# Variants of a minibinder against a HEPN domain-containing protein

The target was a HEPN domain-containing protein from the Bacteroidota/Chlorobiota group; the sequence shown may be one domain of it.

Target sequence: MNRSDLQKISKIRLKEARELLHTGNYNGAYYLCGYAIECALKSCIAKKTNKYDFPDKKLANKSFTHELRTLMDIAGLSVQFENEKSTNVNFSAKWLVVKDWNEDSRYEFHDKNKAENMYNAIASRNGILKWIKQHW

Starting binder sequence, a minibinder of 91 residues: SDKNLTKEEKKLKKEMEKTMKEAEKLVKKLEKGDKKARKESIKLLKKASKQMKKFDELGKNQSIFDNIADIEDLKLILRILEQKIEELKNQ

Predicted complex (target, then binder):
Amino acid sequence: MNRSDLQKISKIRLKEARELLHTGNYNGAYYLCGYAIECALKSCIAKKTNKYDFPDKKLANKSFTHELRTLMDIAGLSVQFENEKSTNVNFSAKWLVVKDWNEDSRYEFHDKNKAENMYNAIASRNGILKWIKQHW
Amino acid sequence: SDKNLTKEEKKLKKEMEKTMKEAEKLVKKLEKGDKKARKESIKLLKKASKQMKKFDELGKNQSIFDNIADIEDLKLILRILEQKIEELKNQ
Repeated sequence: MNRSDLQKISKIRLKEARELLHTGNYNGAYYLCGYAIECALKSCIAKKTNKYDFPDKKLANKSFTHELRTLMDIAGLSVQFENEKSTNVNFSAKWLVVKDWNEDSRYEFHDKNKAENMYNAIASRNGILKWIKQHW
Repeated sequence: SDKNLTKEEKKLKKEMEKTMKEAEKLVKKLEKGDKKARKESIKLLKKASKQMKKFDELGKNQSIFDNIADIEDLKLILRILEQKIEELKNQ
């Protein structure tokens, strides 16, 4: 799966999450929002891998995590990310919503407000996904 | 296009920006379980409601929209604050 495929899948996951929100399927919407961000971050990792002539086995192995902050580090975006958090209060607050997402979220109940907040935190103007797209 | 705001519009913009910063700080406190921040957050939400009503009254002027472009982000931060209040209440 290449960088372009991951960008496309990220957009598909976000579209699916929006549809689930509109039909009242909040657990699915919340969960798919996290995967939209995960795929976007994996696209950034793929970009970094394509920049080098040889595969980096350590980088590929580290990329099998679902932890969004770890994927941010693997993508080499940590300095830029921390700078954006420190200078943009809206971005910081949106990340406080997004950062709690992980693979165990599929075993939790997420109401309308939580699912809508998650979606809007990633998809809004100056949202987390829009910021990641500047780097993917 | 005219980016100049009236004195009243400049004051509202400044108050809303301050509210946004306060809301972000309170979200962080509530996430850490600071129950004293819950009362502060409810008070901030009441103040923000008045600001939003005043913005709606002024928002028919297109120049205001250009200068208060982050109104949707403020709405989102306030909704995030509401979420954290509710999560702490249920502990």

The structures and the effects of mutations described here were all computed, the effects from scores of the modelled interfaces, and none was measured by experiment.

## Helix 1, from Met20 to Glu31

The first variant carried Glu31Ile and Gln83His, and the starting design served as the working design. Glu31, on helix 1 of the binder, formed a salt bridge with the target's Lys99, although the like charge of target Asp100 lay close by. Gln83, on binder helix 3, packed against target Lys114 and hydrogen-bonded to target Asn117. The double change was expected to reduce affinity greatly, and the working design was kept. The model placed the variant too uncertainly for new contacts to be read. Ile31 carries no charge to pair with Lys99, which may have contributed, but the two mutations could not be separated.

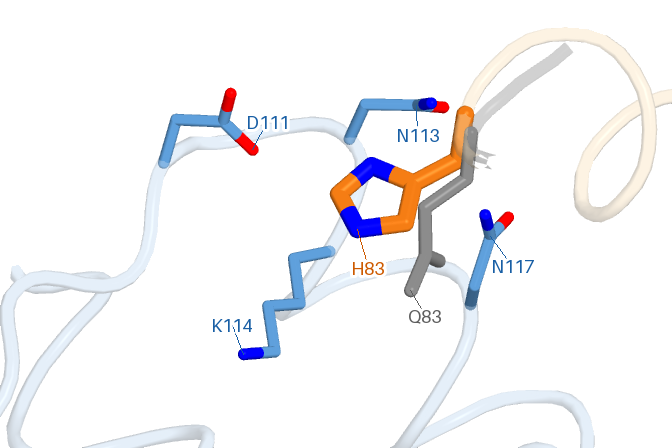
Close-up of Gln83His, with the old side chain in gray, the new one in orange and target residues Asp111, Asn113, Lys114 and Asn117 in blue; the variant is laid onto the earlier design's pose. These views use one predicted model apiece and draw its polar contacts as dashes; a bond that most other predictions lack is treated as absent in the text.

The next variant combined Met20Ser with Asp73Ser. Met20 on helix 1 packed against target Val89, while Asp73 on helix 3 packed against target Asn90, hydrogen-bonded to it and formed a salt bridge with target Lys94. Predicted binding was greatly reduced, so neither mutation was carried forward. No reliable contacts could be assigned to either serine. The likely losses were a large hydrophobic side chain at position 20 and a negative charge at position 73, in unknown proportion.

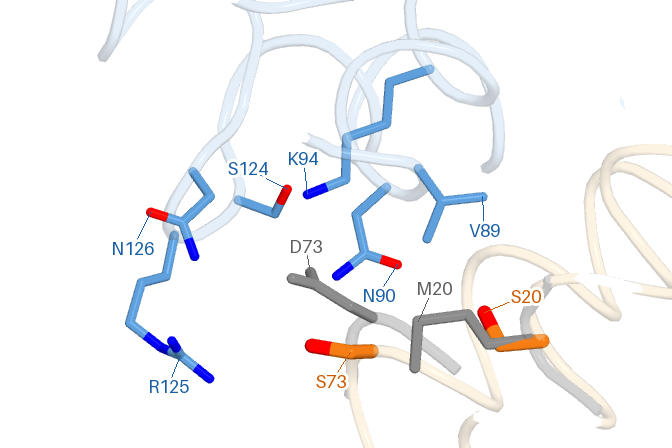
Close-up of Asp73Ser and Met20Ser, laid onto the earlier design's pose, with target residues Val89, Asn90, Lys94, Ser124, Arg125 and Asn126.

Met20His was then paired with Val27Leu. Met20 again stood against target Val89, and Val27, one turn or so further along helix 1 than Glu24, packed against target Leu96. This variant too was predicted to bind far more weakly than the working design, which remained unchanged. Its placement was not dependable enough to show what His20 or Leu27 touched. Histidine is more polar than methionine and probably suited Val89 less well; whether the larger Leu27 also did harm was left open.

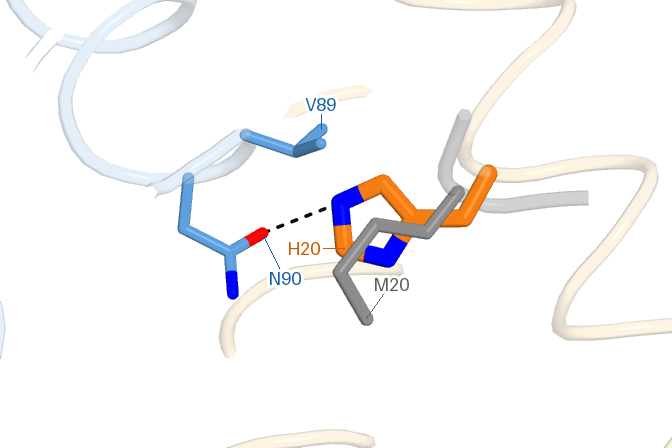
Close-up of Met20His, with target residues Val89 and Asn90.

## Helix 3, from Ala69 to Lys84

Leu76Asn was tested alone. Leu76, midway along the binding face of helix 3, packed against the target's Lys94 and Asn120. The mutation was expected to reduce affinity greatly, and leucine was retained. Although the variant's contacts could not be modelled with confidence, the result belonged to this one position. Asparagine is smaller and more polar, so a loss of hydrophobic packing was the probable cause.

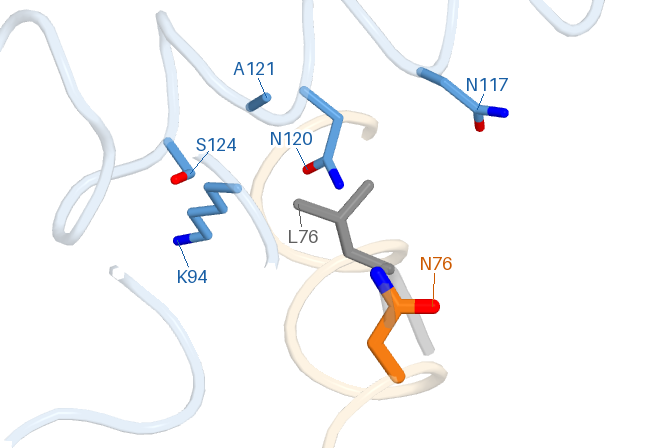
Close-up of Leu76Asn, with target residues Lys94, Asn117, Asn120, Ala121 and Ser124.

The following variant joined Ala69Gln to Lys84Gly. Ala69, near the start of helix 3, made only slight contact with target Arg125, whereas Lys84, towards the other end, formed a salt bridge with target Asp100. Together the mutations greatly reduced predicted binding, and both were dropped. The modelled complex was too uncertain to reveal new contacts. Glycine has no side chain with which to keep the salt bridge, a plausible part of the loss, but the share due to Gln69 was unknown.

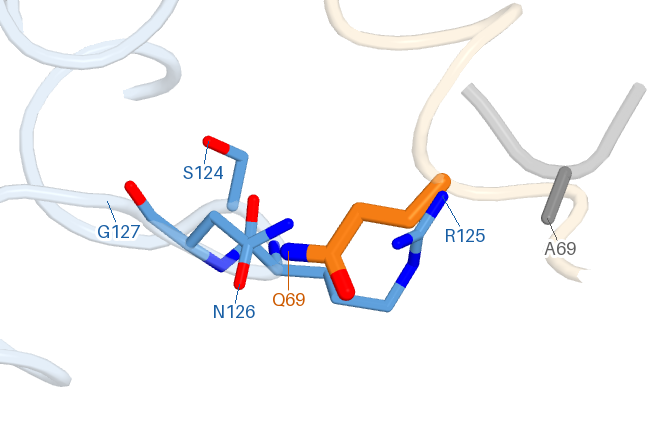
Close-up of Ala69Gln, laid onto the earlier design's pose, with target residues Ser124, Arg125, Asn126 and Gly127.

Position 69 was changed again in a variant with Ala69Thr and Gln83Lys. The alanine had its light contact with target Arg125, and Gln83 its packing on target Lys114 and hydrogen bond to target Asn117. A large drop in affinity was predicted, leaving the working design in place. Here also the new side chains had no trustworthy position. Lys83 would have brought a positive charge towards the positively charged Lys114, which may have been unfavourable; the effect of Thr69 could not be told apart from it.

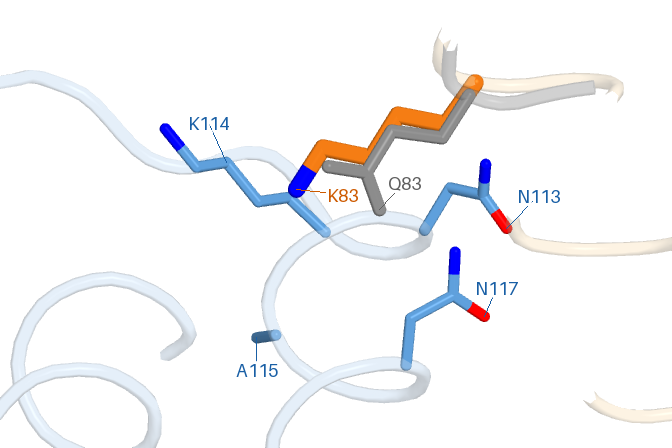
Close-up of Gln83Lys, laid onto the earlier design's pose, with target residues Asn113, Lys114, Ala115 and Asn117.

## Charged pairs and the Ile77 contact

Glu31Leu was made as a single mutation on helix 1. It replaced the glutamate that formed a salt bridge with target Lys99 and lay near target Asp100. Predicted binding was greatly reduced, and Glu31 stayed in the working design. No firm contacts were modelled for Leu31. Because nothing else had changed, the result pointed to position 31 itself, and the loss of the negative charge opposite Lys99 was the likeliest reason.

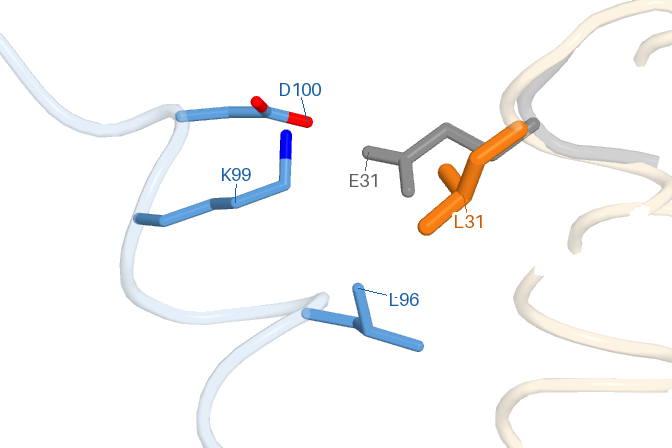
Close-up of Glu31Leu, laid onto the earlier design's pose, with target residues Leu96, Lys99 and Asp100.

A further variant held Glu31Gln and Gln83Arg. Glutamine at position 31 kept nearly the size of glutamate, and the residue it replaced still paired with target Lys99. At position 83, the original glutamine contacted target Lys114 and Asn117. The pair of mutations was expected to reduce affinity greatly and was not adopted. The model again gave no dependable new contacts. Gln31 is polar but uncharged, so the outcome was consistent with a need for charge there, though Arg83, a positive residue near Lys114, may have contributed.

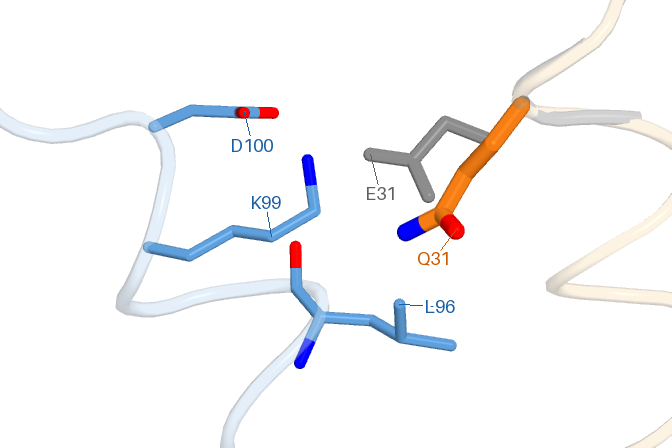
Close-up of Glu31Gln, laid onto the earlier design's pose, with target residues Leu96, Lys99 and Asp100.

Ile77Val and Glu87Ser were introduced together on helix 3. Ile77 packed against target Asn90 and Ala93, and Glu87 lay at the margin, in weak contact with target Lys114. Predicted affinity fell greatly, and the working design was not altered. With the variant's position unresolved, the contacts did not explain so large an effect. Valine is slightly smaller than isoleucine and serine lacks glutamate's charge, but neither difference could be given the blame.

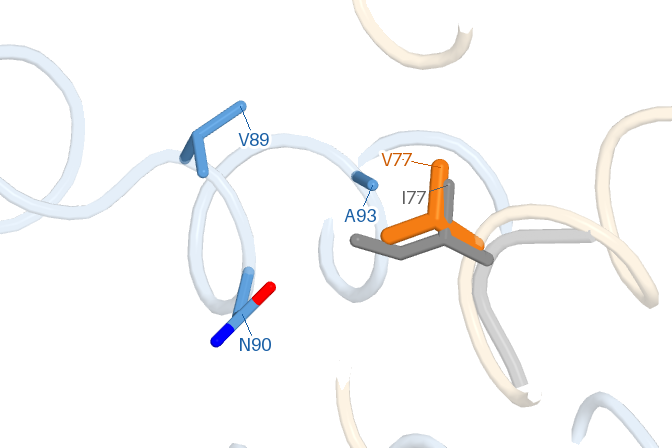
Close-up of Ile77Val, laid onto the earlier design's pose, with target residues Val89, Asn90 and Ala93.

Asp70Asn and Asp73Tyr altered two neighbouring acidic positions. Asp70 formed a salt bridge with target Arg125; Asp73 formed one with target Lys94, and also packed on and hydrogen-bonded to target Asn90. The variant was predicted to bind much less well, and both aspartates were retained. Neither new residue could be placed with certainty. Both mutations removed a negative charge facing a basic target residue, which probably mattered, although the bulk of Tyr73 was a further difference.

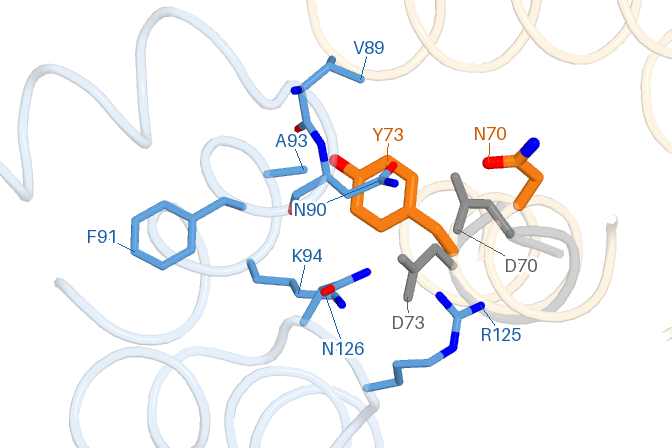
Close-up of Asp73Tyr and Asp70Asn, laid onto the earlier design's pose, with target residues Val89, Asn90, Phe91, Ala93, Lys94, Arg125 and Asn126.

Lys84Ser was examined by itself. The lysine's recorded contact was its salt bridge with target Asp100. Loss of the lysine was expected to reduce affinity greatly, so it was kept. Contacts of Ser84 could not be established, but serine is short and uncharged and could not have replaced the salt bridge, the probable source of the loss.

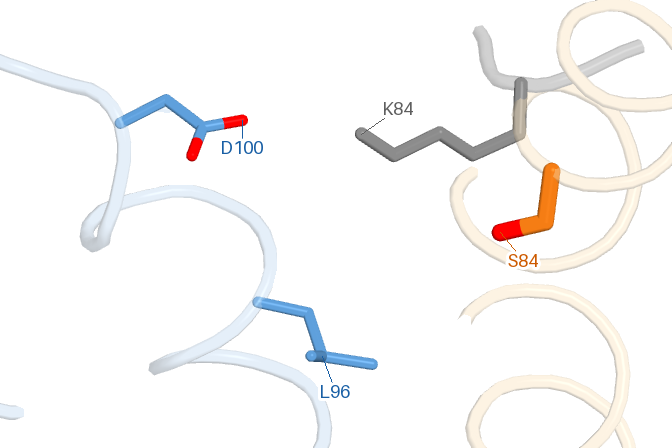
Close-up of Lys84Ser, with target residues Leu96 and Asp100.

Tryptophan was placed at two acidic positions at once, through Glu31Trp and Asp70Trp. The original residues formed salt bridges with target Lys99 and target Arg125 respectively. Predicted binding was greatly reduced, and the working design continued without either tryptophan. No settled arrangement of the new side chains emerged. The large aromatic rings probably did not compensate for the two lost charges, but the mutations were not tested apart.

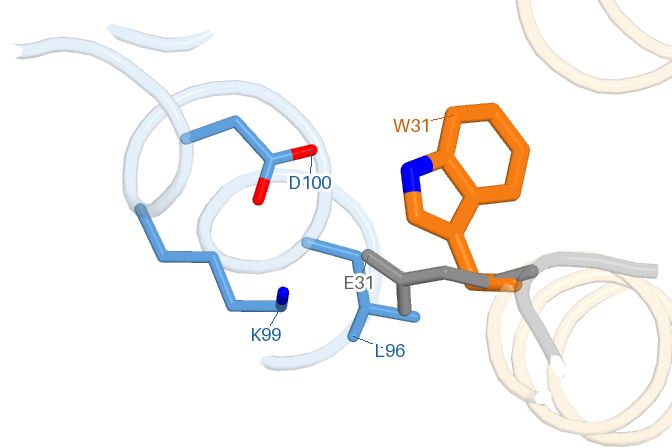
Close-up of Glu31Trp, laid onto the earlier design's pose, with target residues Leu96, Lys99 and Asp100.

## Position 80 on helix 3

Ile80His was a single mutation on the binding face of helix 3, where isoleucine packed against target Val97 and Asn117. The mutation was expected to enhance affinity, and His80 was carried into the working design. Its side chain was modelled with a hydrogen bond to the backbone of target Leu96 while packing on Leu96 and Val97. Elsewhere, binder Glu24 gained a hydrogen bond to the backbone of target Ala93 and packing on Leu96, and Leu76 gained packing on Val97. In exchange, Glu24 lost its contact with target Val89, Ile77 its contact with Asn90, and the backbone of Arg79 its hydrogen bond to Asn117. Histidine's ability to combine hydrogen bonding with packing probably accounted for much of the gain.

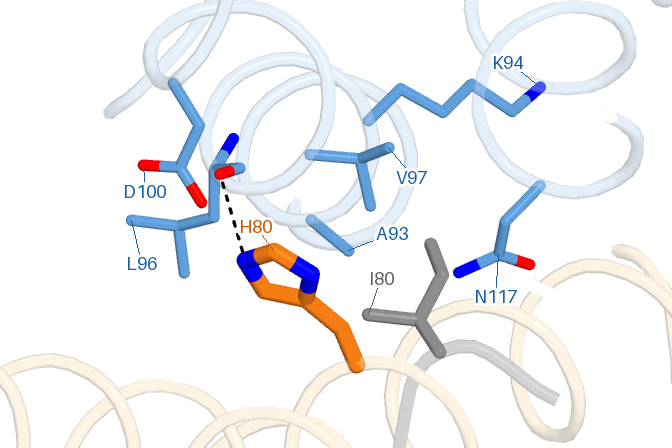
Close-up of Ile80His, with target residues Ala93, Lys94, Leu96, Val97, Asp100 and Asn117.

## From the start of helix 3 to Leu76

Phe65Glu and Ala69Glu were added to the His80 design. Phe65 had no steady contact with the target, and Ala69 only grazed target Asn90 and Arg125. Predicted binding was improved, and both glutamates entered the working design. Glu69 now packed on target Arg125 and formed a salt bridge with it. Binder Asp66 gained a salt bridge to the same arginine, and Asp73 gained packing on target Lys94. Glu65 itself made no steady contact. Added negative charge near Arg125 was the likely benefit, but the contribution of each glutamate was not isolated.

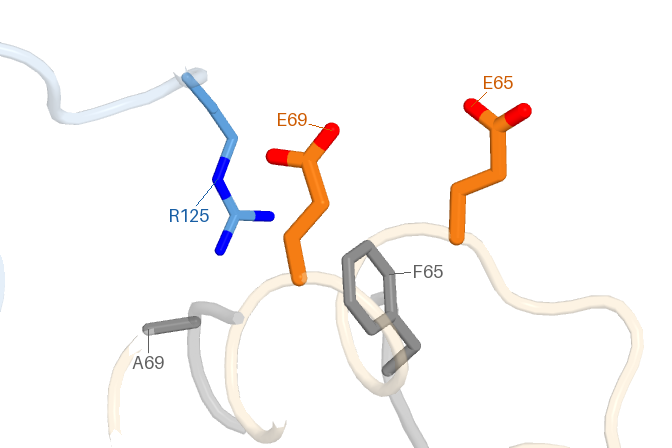
Close-up of Ala69Glu and Phe65Glu, with the old binder laid onto the new pose and target residue Arg125 shown.

Asp70Thr and Arg79Asn followed in the same helix. Asp70 formed a salt bridge with target Arg125, and Arg79 packed on target Asn117. This pair was expected to reduce affinity, and the working design was left unmodified. Thr70 came only lightly near target Asn90, and Asn79 kept a faint contact with Asn117. The salt bridge from Asp66 to Arg125 also disappeared. Glu65 gained one to that arginine, Glu69 gained a hydrogen bond to target Asn126, and Lys21 packed on Val89, yet these additions did not offset the predicted loss. The missing charge of Asp70 was a likely factor, with Arg79Asn a possible second one.

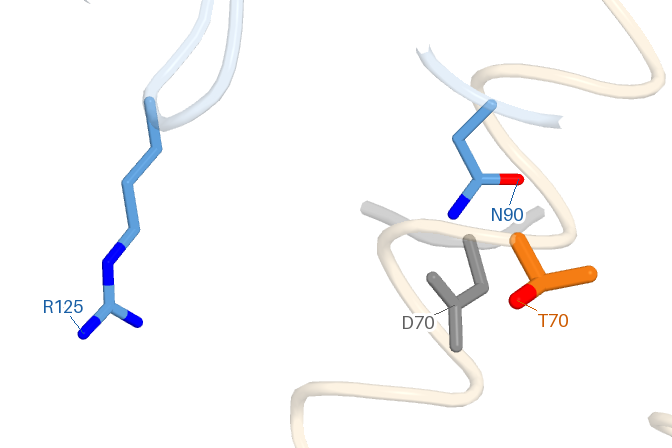
Close-up of Asp70Thr, with target residues Asn90 and Arg125.

Asn67Leu changed a helix 3 residue with no steady target contact. Predicted binding was nevertheless greatly reduced, and Asn67 was restored. Leu67 made no steady contact either, and the only recorded change was the loss of packing between binder Lys28 and target Leu96. That seemed too little to explain the size of the effect, whose cause remained unclear.

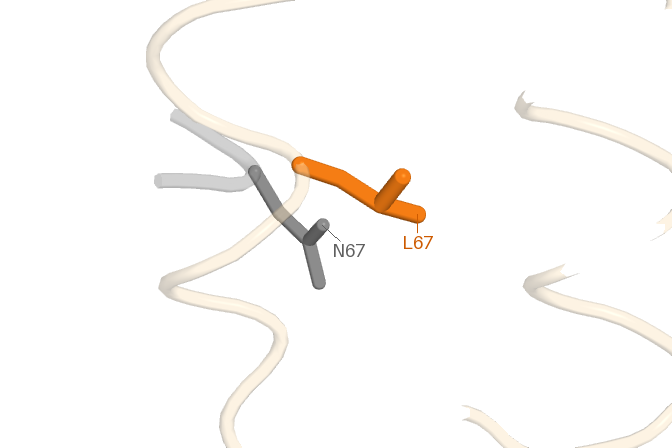
Close-up of Asn67Leu, where no target residue is close enough to be drawn.

Lys7Pro and Leu76Ile were combined across the two helices. Lys7, on helix 1, had no steady target contact. Leu76 packed against target Lys94, Val97, Asn117, Asn120 and Ala121, and its backbone hydrogen-bonded to Asn117. Predicted binding was essentially unchanged, and the variant was not carried forward. Ile76 kept the backbone hydrogen bond and the packing on Lys94, Asn120 and Ala121, but not on Val97 or Asn117. Lys21 gained packing on target Val89, whereas Asp66 lost its salt bridge to Arg125 and Asp73 its hydrogen bond to Asn90 and packing on Lys94. Isoleucine is about as hydrophobic as leucine, which may explain the small net effect, though Pro7 could have masked a change.

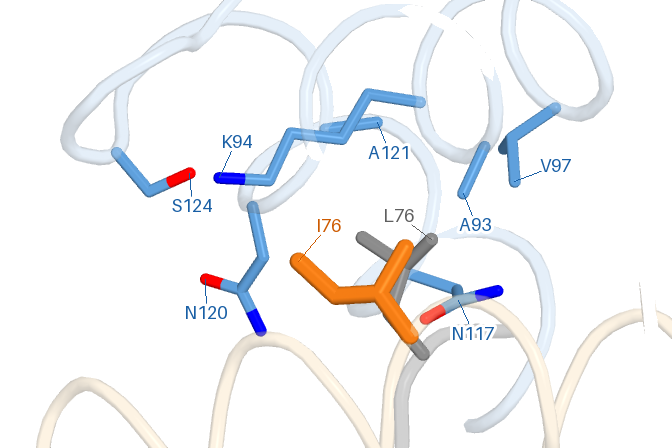
Close-up of Leu76Ile, with target residues Ala93, Lys94, Val97, Asn117, Asn120, Ala121 and Ser124.

## The final design

The best design overall was therefore the working design with Ile80His, Phe65Glu and Ala69Glu. Its predicted binding was greatly improved over the starting design, and its interface was modelled with confidence.

Final binder sequence: SDKNLTKEEKKLKKEMEKTMKEAEKLVKKLEKGDKKARKESIKLLKKASKQMKKFDELGKNQSIEDNIEDIEDLKLILRHLEQKIEELKNQ

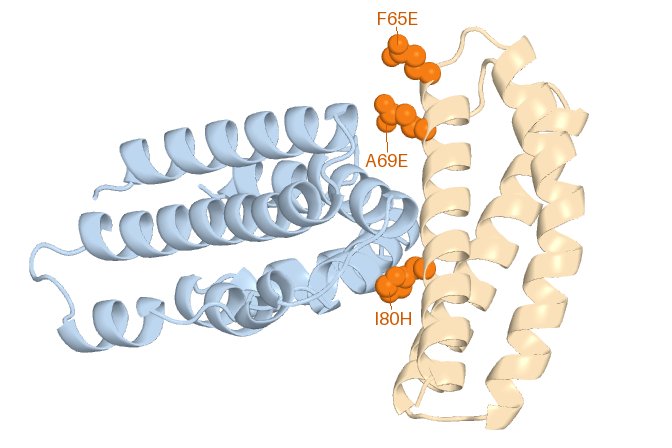
The whole final complex, with the target in pale blue, the binder in pale orange and the side chains that differ from the start shown as orange spheres.

## What this target wants from a binder

The predictions favoured a binder whose charges answered those of the target. A negative residue at position 31, opposite target Lys99, and a positive one at position 84, opposite Asp100, had the clearest support, because Glu31Leu and Lys84Ser were each harmful alone. Near target Arg125 and Lys94, acidic side chains at positions 69, 70 and 73 were favoured. The evidence there was weaker, since every mutation at these positions came with another.

Between the charges, the predictions favoured hydrophobic packing. Position 76 called for a greasy side chain: asparagine alone was greatly unfavourable, while isoleucine, tested beside Lys7Pro, made little difference. Methionine at position 20, valine at 27 and isoleucine at 77 fitted the same pattern, but their replacements were never tested singly. Position 80 was different, as histidine alone improved on isoleucine by joining a hydrogen bond to its packing.

The changes to avoid, on these predictions, were uncharged replacements at positions 31 and 84 and a polar one at 76. Replacing Gln83 with histidine, lysine or arginine was also poorly supported, though always in company with another mutation. Asn67 deserved caution as well, because its change to leucine was costly for reasons the contacts did not show.